The target is a nuclear pore complex subunit from unclassified Bacteroidota: MDVLNLKGTDDTPTIVLNAEEKVFNISGRSLPEDAASFYNPVLTWLDDFATTQSGVAMKFEVKLEYFNTASSKLLLDIFSKLESINSNNGNSVNLEWYYEDDDEDMMEAGEEYSELVELNFTLKQY

The starting binder is an antibody Fv: VH: EVQLVESGGDLVKPGGSLKLSCAASRFPISKAQMSWVRQTPDKRLEWVATIIVFVDLFYYPDSVKGRFTISRDNAKNTLYLQMSSLRSEDTAMYYCARSFHGALHYWGQGTSVTVSS VL: DVVMTQTPLSLPVSLGDQASISCRSSQSLLNAKGENYLHWYLQKPGQSPKVLMYKASNRASGVSDRFSGSGSGTDFTLKISRVEAEDLGVYFCSQSRHPPYTFGAGTKLELK

In silico complex, binder last:
Amino acid sequence: MDVLNLKGTDDTPTIVLNAEEKVFNISGRSLPEDAASFYNPVLTWLDDFATTQSGVAMKFEVKLEYFNTASSKLLLDIFSKLESINSNNGNSVNLEWYYEDDDEDMMEAGEEYSELVELNFTLKQY
Amino acid sequence: EVQLVESGGDLVKPGGSLKLSCAASRFPISKAQMSWVRQTPDKRLEWVATIIVFVDLFYYPDSVKGRFTISRDNAKNTLYLQMSSLRSEDTAMYYCARSFHGALHYWGQGTSVTVSS
Amino acid sequence: DVVMTQTPLSLPVSLGDQASISCRSSQSLLNAKGENYLHWYLQKPGQSPKVLMYKASNRASGVSDRFSGSGSGTDFTLKISRVEAEDLGVYFCSQSRHPPYTFGAGTKLELK
């Protein structure tokens, strides 16, 4: 599988999806002007992973300082694809959702996402 | 402090319609899970609608599905409940509430709806 | 829908008594992380309900340590170590694990 490596900006997160090195993370700030266009390569990559990979124990890390409403919907789409990966081909997914010590809104968002999908969500304070 | 203020409760005839409002302050509803809960005259509580605003997911019990619609206006920081095809059993105090840690941590004072001939 | 059954429906007490209220659900309220999405509310006369406990055993902000919650899965208990006049009212349990949310019928805590 090709590596997806998007370098973050002030308004877009860093995204690294590398099946060979088993690195799966989204980090930084998510304020893209067009969230659907920004996240489409991620959704496509996960679709390709679901059809070509088997037996992978994926640790998927999400460490966002902030995300806008449009990103919220695309994150749910990403998590739904991870749910499908977790259910097929002997793959497993542990999603790690990071939040700062005093960021109750980010912690609550992780809780709410964890109730919307059938995934093992680990909420991690930093 | 978080505040929720409901309005729009009224006396309506069966088959009528009514739109309730809930003005929120001190938090953005665009990032919240919000609900409408009603308390019937026998004092039972019934959850009637939820919106997980940040992902636009909507949940209703069968008792109101197809008749009630939860919605919001993020710019006005206001939650709505559009009720149609009202029945006498819809008579209740209607509360707006915000979830935190899965529970309804913040409740308004309620607005009264009476459905009677 | 998940059915929530509270017992007793009426609980007469004297001030200073210990009180215990049971709530049972028709389905497990555990999530994948082992958290119970069972909550307790108190409604005093003429007021809106107020959260007391969330996720079975966590006290909401400003709630006296006289309140404690326990249980897991389908069987839950709220205890009040020493009943005070301010504790009188109707106690509701609810679940938020399985939409739609559902509530118990309530337990009225009242003086003998």

The site is largely helical. It includes an acidic stretch from Glu104 to Glu115, a patch formed by Phe67, Ser72, Leu76, Tyr113 and Leu116, and a loop and strand running from Glu118 to Phe121. Binder residues are marked heavy or light, unmarked residues belong to the target, and numbering is sequential along each chain. Every structure and effect described here is computed, with no binding measurement behind it.

Round 1 takes the starting design as the reference and introduces heavy V55L in CDR-H2, where valine contacts Ser72, Leu76 and Tyr113. The mutation is predicted to improve binding and is kept. Leucine meets the same residues and probably fills the space better, although some other contacts disappear, including the salt bridge from heavy Asp56 to Lys73.

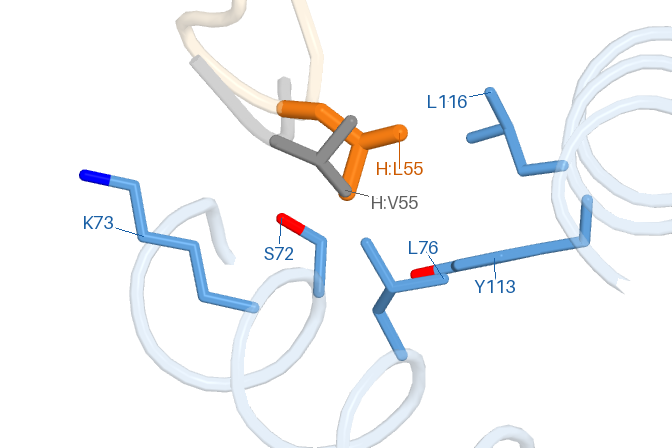
Heavy V55L, with the old side chain in gray, the new one in orange, and target residues including Ser72, Leu76 and Tyr113 in blue. These views use one predicted model apiece and draw its polar contacts as dashes; the text goes by what most predictions agree on, which may be fewer bonds.

Round 2, heavy L55Y, replaces that leucine against Ser72, Leu76 and Tyr113. Predicted binding is severely impaired, and leucine stays. The variant cannot be placed reliably on the target; the rigid ring may be too large for this space.

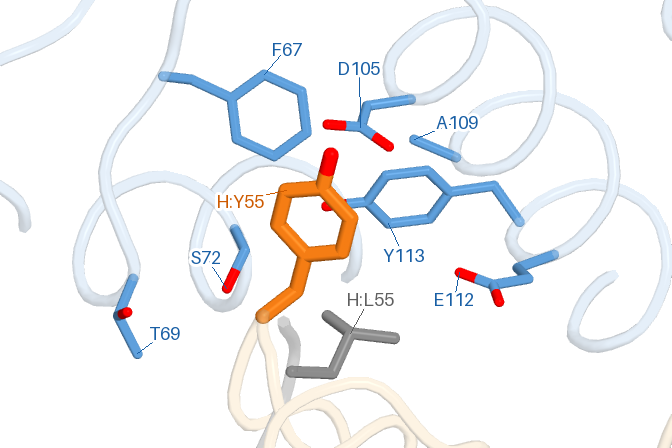
Heavy L55Y with Phe67, Ser72, Glu112 and Tyr113.

Round 3 tests heavy R98L in CDR-H3, where arginine forms a salt bridge with Glu108. It is predicted to impair binding greatly and is discarded. No dependable pose emerges, so the cause is uncertain: the arginine may offset the acidic surface, support its own loop, or both.

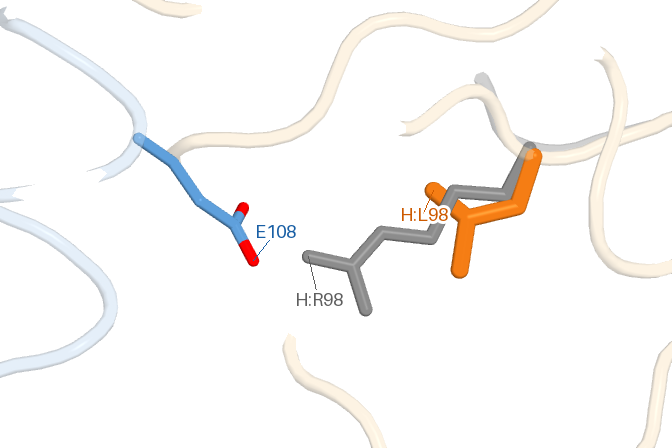
Heavy R98L near Glu108, with the variant laid onto the reference pose.

Round 4 combines heavy K31N+Q33Y+F100H with light A32K. The original heavy residues contact Asp105, Glu112 and Glu108, respectively, while light Ala32 grazes Glu118. Modelled binding is strongly impaired, leaving the reference unchanged. The pose is uncertain, and no single mutation can be blamed.

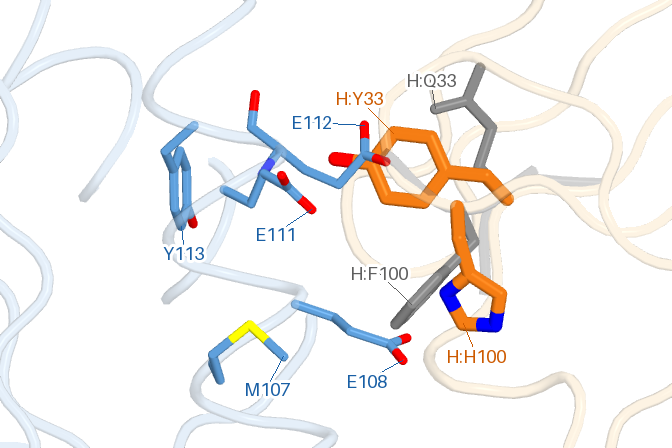
Heavy Q33Y+F100H overlaid on the reference pose, with Met107, Glu108 and Glu112.

Round 5 joins heavy R98E to light Y37K+R97K. Heavy Arg98 pairs with Glu108, light Tyr37 hydrogen-bonds to Glu115, and light Arg97 pairs with Glu118. The set is predicted to impair binding sharply and is dropped. New contacts cannot be trusted, though reversing a charge beside Glu108 plausibly adds repulsion.

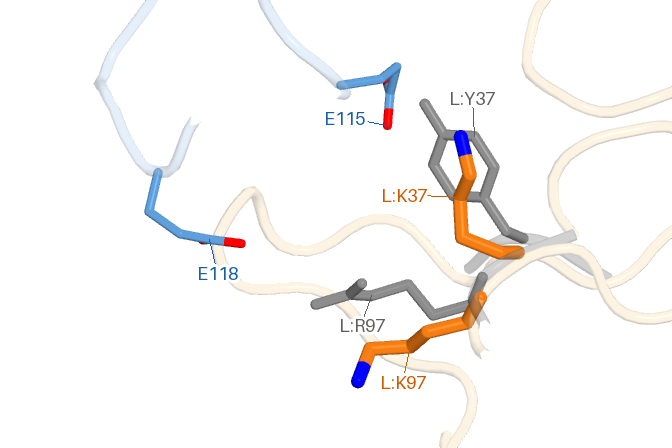
Light Y37K+R97K superimposed on the reference pose, with Glu115 and Glu118.

Round 6 makes light K33Q in CDR-L1, where lysine only brushes Phe121. Predicted binding improves, and this variant becomes the reference. Glutamine hydrogen-bonds to the Leu119 backbone and rests against Asn120 and Phe121. Its neutral amide, able to donate and accept hydrogen bonds, seems well suited to exposed backbone.

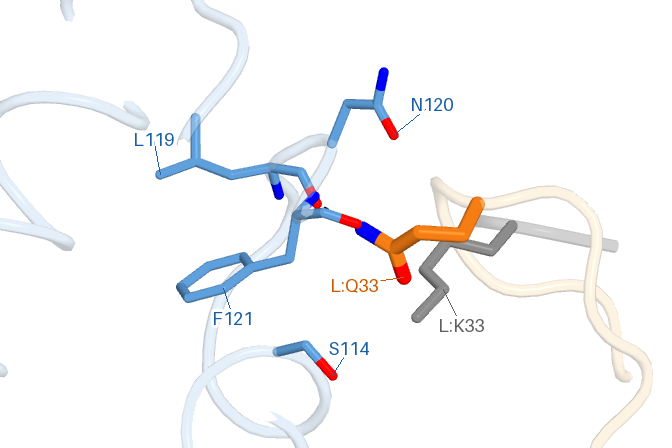
Light K33Q with Leu119, Asn120 and Phe121.

Round 7 examines heavy F54G. This CDR-H2 phenylalanine lies against Phe67, Ser72, Ala109, Glu112 and Tyr113, with a backbone hydrogen bond to Ser72. The mutation is predicted to impair binding and is not kept. Glycine scarcely reaches Thr69, and the binder shifts, bringing heavy Leu55 onto Phe67 and Ala109. That rearrangement probably compensates only partly for the missing ring.

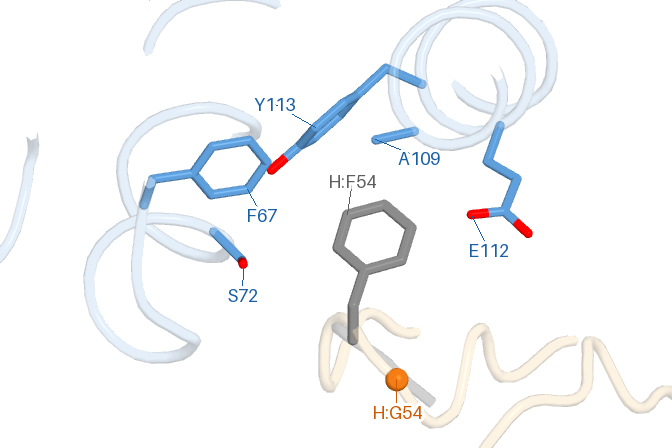
Heavy F54G with Phe67, Ala109 and Tyr113.

Round 8 introduces heavy Y59N+R98S+G102D and light Y37N. Heavy Tyr59 and heavy Gly102 lightly touch Leu116 and Glu115, respectively; heavy Arg98 pairs with Glu108, and light Tyr37 hydrogen-bonds to Glu115. Computed binding is greatly impaired, so the reference stands. No reliable pose results. Losing a positive charge and adding a negative one near the acidic helix may contribute, but the effects cannot be separated.

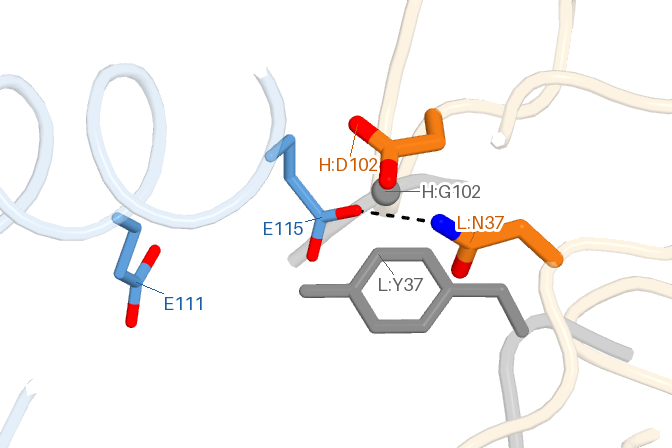
Heavy G102D and light Y37N with Glu111 and Glu115.

Round 9 tests heavy Q33K in CDR-H1, where glutamine rests on Glu112. It is predicted to improve binding substantially and is carried forward. Lysine keeps that contact and forms salt bridges with Glu112 and Glu115, so charge complementarity is the likely reason.

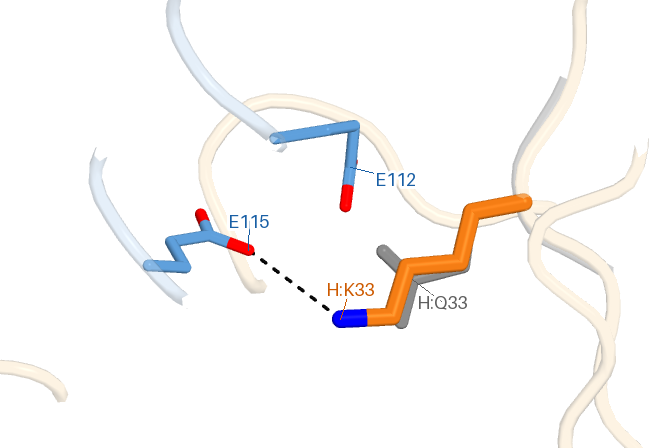
Heavy Q33K with Glu112 and Glu115.

Round 10 combines heavy P28L+A32R with light A32F. Neither heavy residue contacts the target consistently, and light Ala32 just reaches Leu119 and Asn120. The combination improves predicted binding and becomes the reference. Heavy Arg32 forms a salt bridge with Asp105, light Phe32 covers Glu118, Leu119 and Asn120, and heavy Leu28 makes no lasting contact. Both the added charge and the broader packing could help, but neither is isolated here.

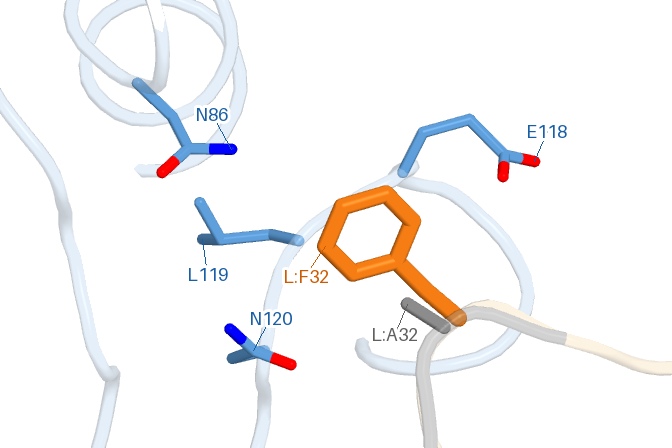
Light A32F with Glu118, Leu119 and Asn120.

Round 11 makes heavy G102L at a CDR-H3 glycine that skims Glu111 and Glu115. This is predicted to impair binding, and the reference is retained. Leucine contacts Glu111 and new salt bridges appear elsewhere, but light Tyr37 loses its hydrogen bond to Glu115. The added bulk may crowd that tyrosine.

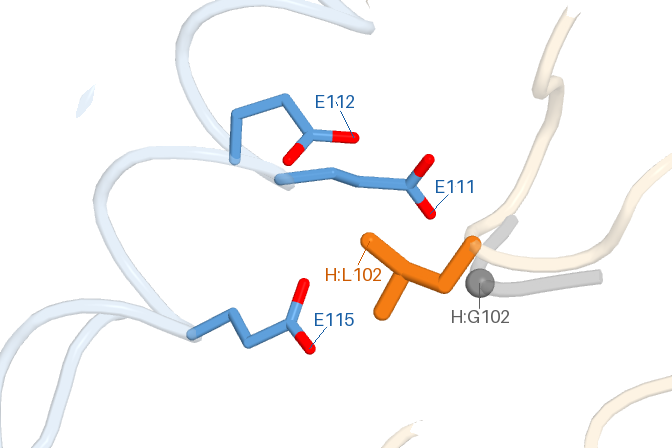
Heavy G102L with Glu111, Glu112 and Glu115.

Round 12, heavy F54T, replaces the ring seated among Phe67, Ser72, Ala109, Glu112 and Tyr113. Predicted binding is severely impaired, so phenylalanine remains. Threonine keeps the backbone bond to Ser72 and hydrogen-bonds to Glu112, but the ring's packing is gone and heavy Lys33 loses its salt bridge to Glu112. A small polar side chain apparently cannot make up for these losses.

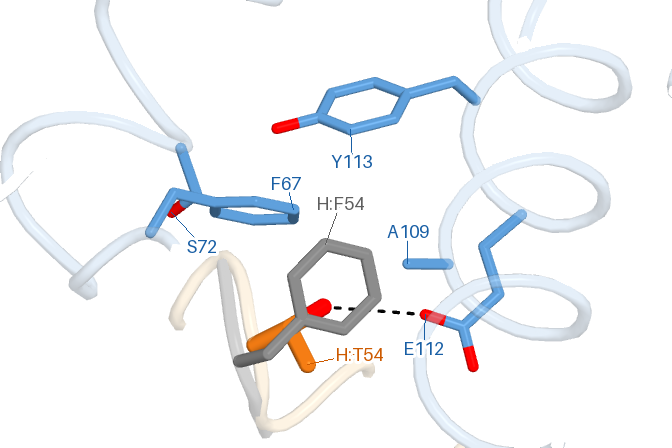
Heavy F54T with Ser72, Glu112 and Tyr113.

Round 13 joins heavy F100E+G102L+H105G to light Y37L. Heavy Phe100 contacts Glu104, Met107 and Glu108, heavy Gly102 skims Glu111 and Glu115, heavy His105 has no stable target partner, and light Tyr37 hydrogen-bonds to Glu115. Together the mutations are predicted to improve binding, and all enter the reference.

Heavy Leu102 now lies along Glu111, Glu112 and Glu115, light Leu37 touches Glu115, and heavy His101 gains a backbone hydrogen bond to Glu108. The smaller residue at light 37 may make room for the leucine that was unfavorable alone, although that pairing is not tested separately. The contacts explain the gain only in part: heavy Glu100 sits near the like charge of Glu108, and the salt bridges from heavy Lys33 to Glu115 and heavy Arg98 to Glu108 are lost.

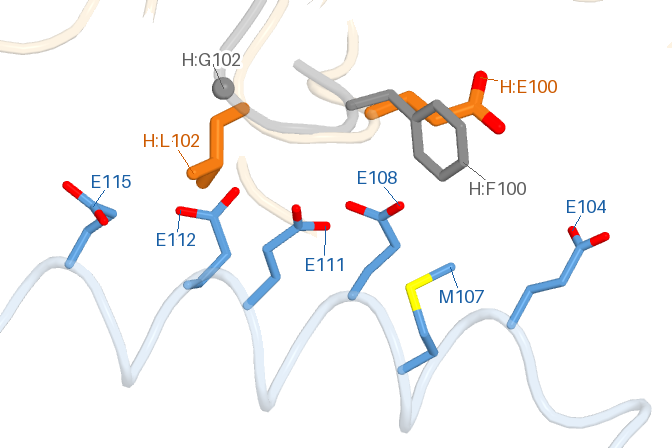
Heavy F100E+G102L with Glu108, Glu111, Glu112 and Glu115.

Round 14 tests light F32R, where phenylalanine covers Glu118, Leu119 and Asn120. Predicted binding is essentially unchanged, and the reference keeps phenylalanine. Arginine lies against Glu118 and Leu119 and hydrogen-bonds to Asn120, suggesting that either large side chain suits this loop.

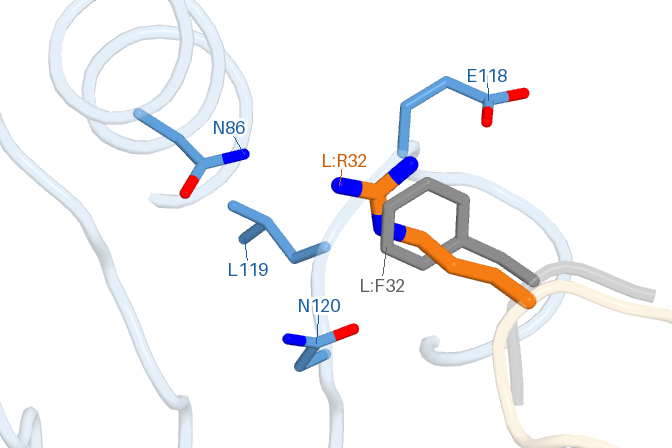
Light F32R with Glu118, Leu119 and Asn120.

Round 15 combines heavy R32Y+L55A with light K55R. Heavy Arg32 pairs with Asp105 and touches Glu108, heavy Leu55 contacts Ser72, Lys73, Leu76 and Tyr113, and light Lys55 in CDR-L2 pairs with Glu111. The set is predicted to impair binding strongly and is rejected. Light Arg55 preserves its salt bridge, whereas heavy Tyr32 offers Asp105 an uncharged hydrogen bond and heavy Ala55 hardly reaches the target. Lost charge and lost packing may both contribute.

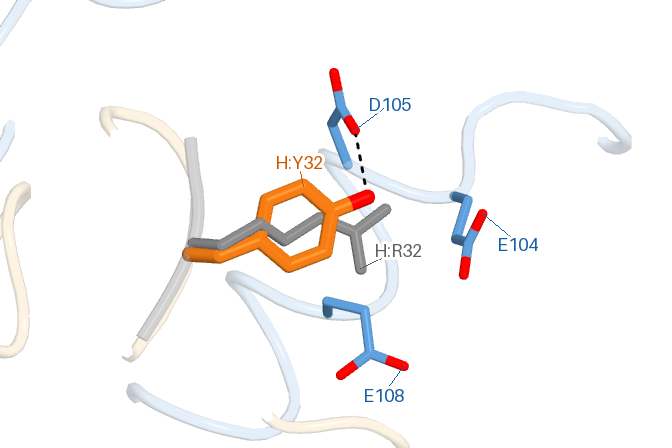
Heavy R32Y with Glu104, Asp105 and Glu108.

Round 16 makes heavy R32A alone, replacing the arginine that contacts Asp105 and Glu108. Modelled binding is greatly impaired, and arginine stays. Alanine has no consistent contact, and the pose moves, separating heavy Lys31 from Asp105 and breaking the backbone bond between heavy Phe54 and Ser72. The arginine therefore appears to anchor this end of the interface.

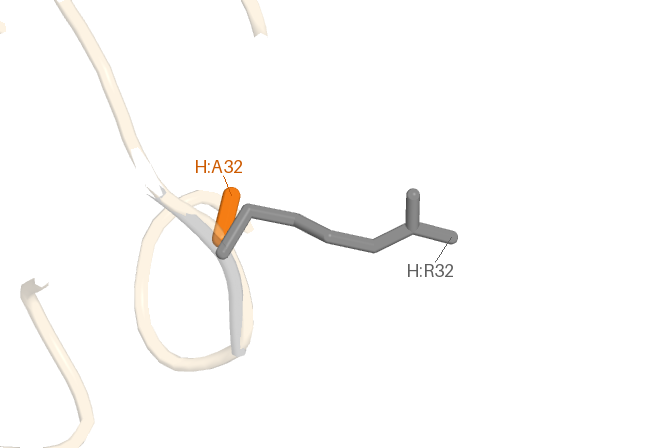
Heavy R32A, with the reference binder laid onto the new pose and no target residue close enough to be drawn.

The best design overall comes from round 13 and has a confidently modelled interface. It carries heavy P28L+A32R+Q33K+V55L+F100E+G102L+H105G and light A32F+K33Q+Y37L, which together are predicted to improve binding greatly over the start.

Its sequence is: VH: EVQLVESGGDLVKPGGSLKLSCAASRFLISKRKMSWVRQTPDKRLEWVATIIVFLDLFYYPDSVKGRFTISRDNAKNTLYLQMSSLRSEDTAMYYCARSEHLALGYWGQGTSVTVSS VL: DVVMTQTPLSLPVSLGDQASISCRSSQSLLNFQGENLLHWYLQKPGQSPKVLMYKASNRASGVSDRFSGSGSGTDFTLKISRVEAEDLGVYFCSQSRHPPYTFGAGTKLELK

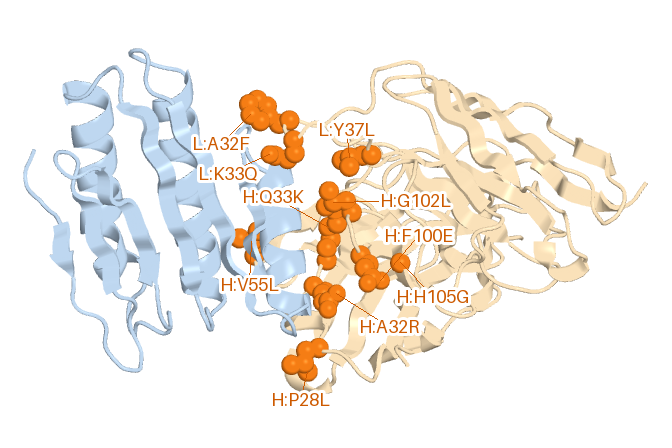
The whole final complex, with the target in pale blue, the binder in pale orange, and side chains that differ from the start as orange spheres.

The predictions favor a binder that meets the acidic helix with positive charge, particularly arginine at heavy 32 for Asp105 and lysine at heavy 33 for Glu112. On the patch around Tyr113, they favor phenylalanine at heavy 54 and a medium-sized aliphatic residue, leucine, at heavy 55. Along Glu118 to Phe121, glutamine at light 33 supplies backbone hydrogen bonds, while light 32 accepts phenylalanine or arginine. Leucine at heavy 102 is favored only with its accompanying mutations, which include leucine at light 37.

The predictions argue against small residues at heavy 32 or heavy 54, tyrosine at heavy 55, and possibly alanine there too. They also favor keeping heavy Arg98: every variant replacing it loses a reliable pose, even though its salt bridge to Glu108 is absent from the best design.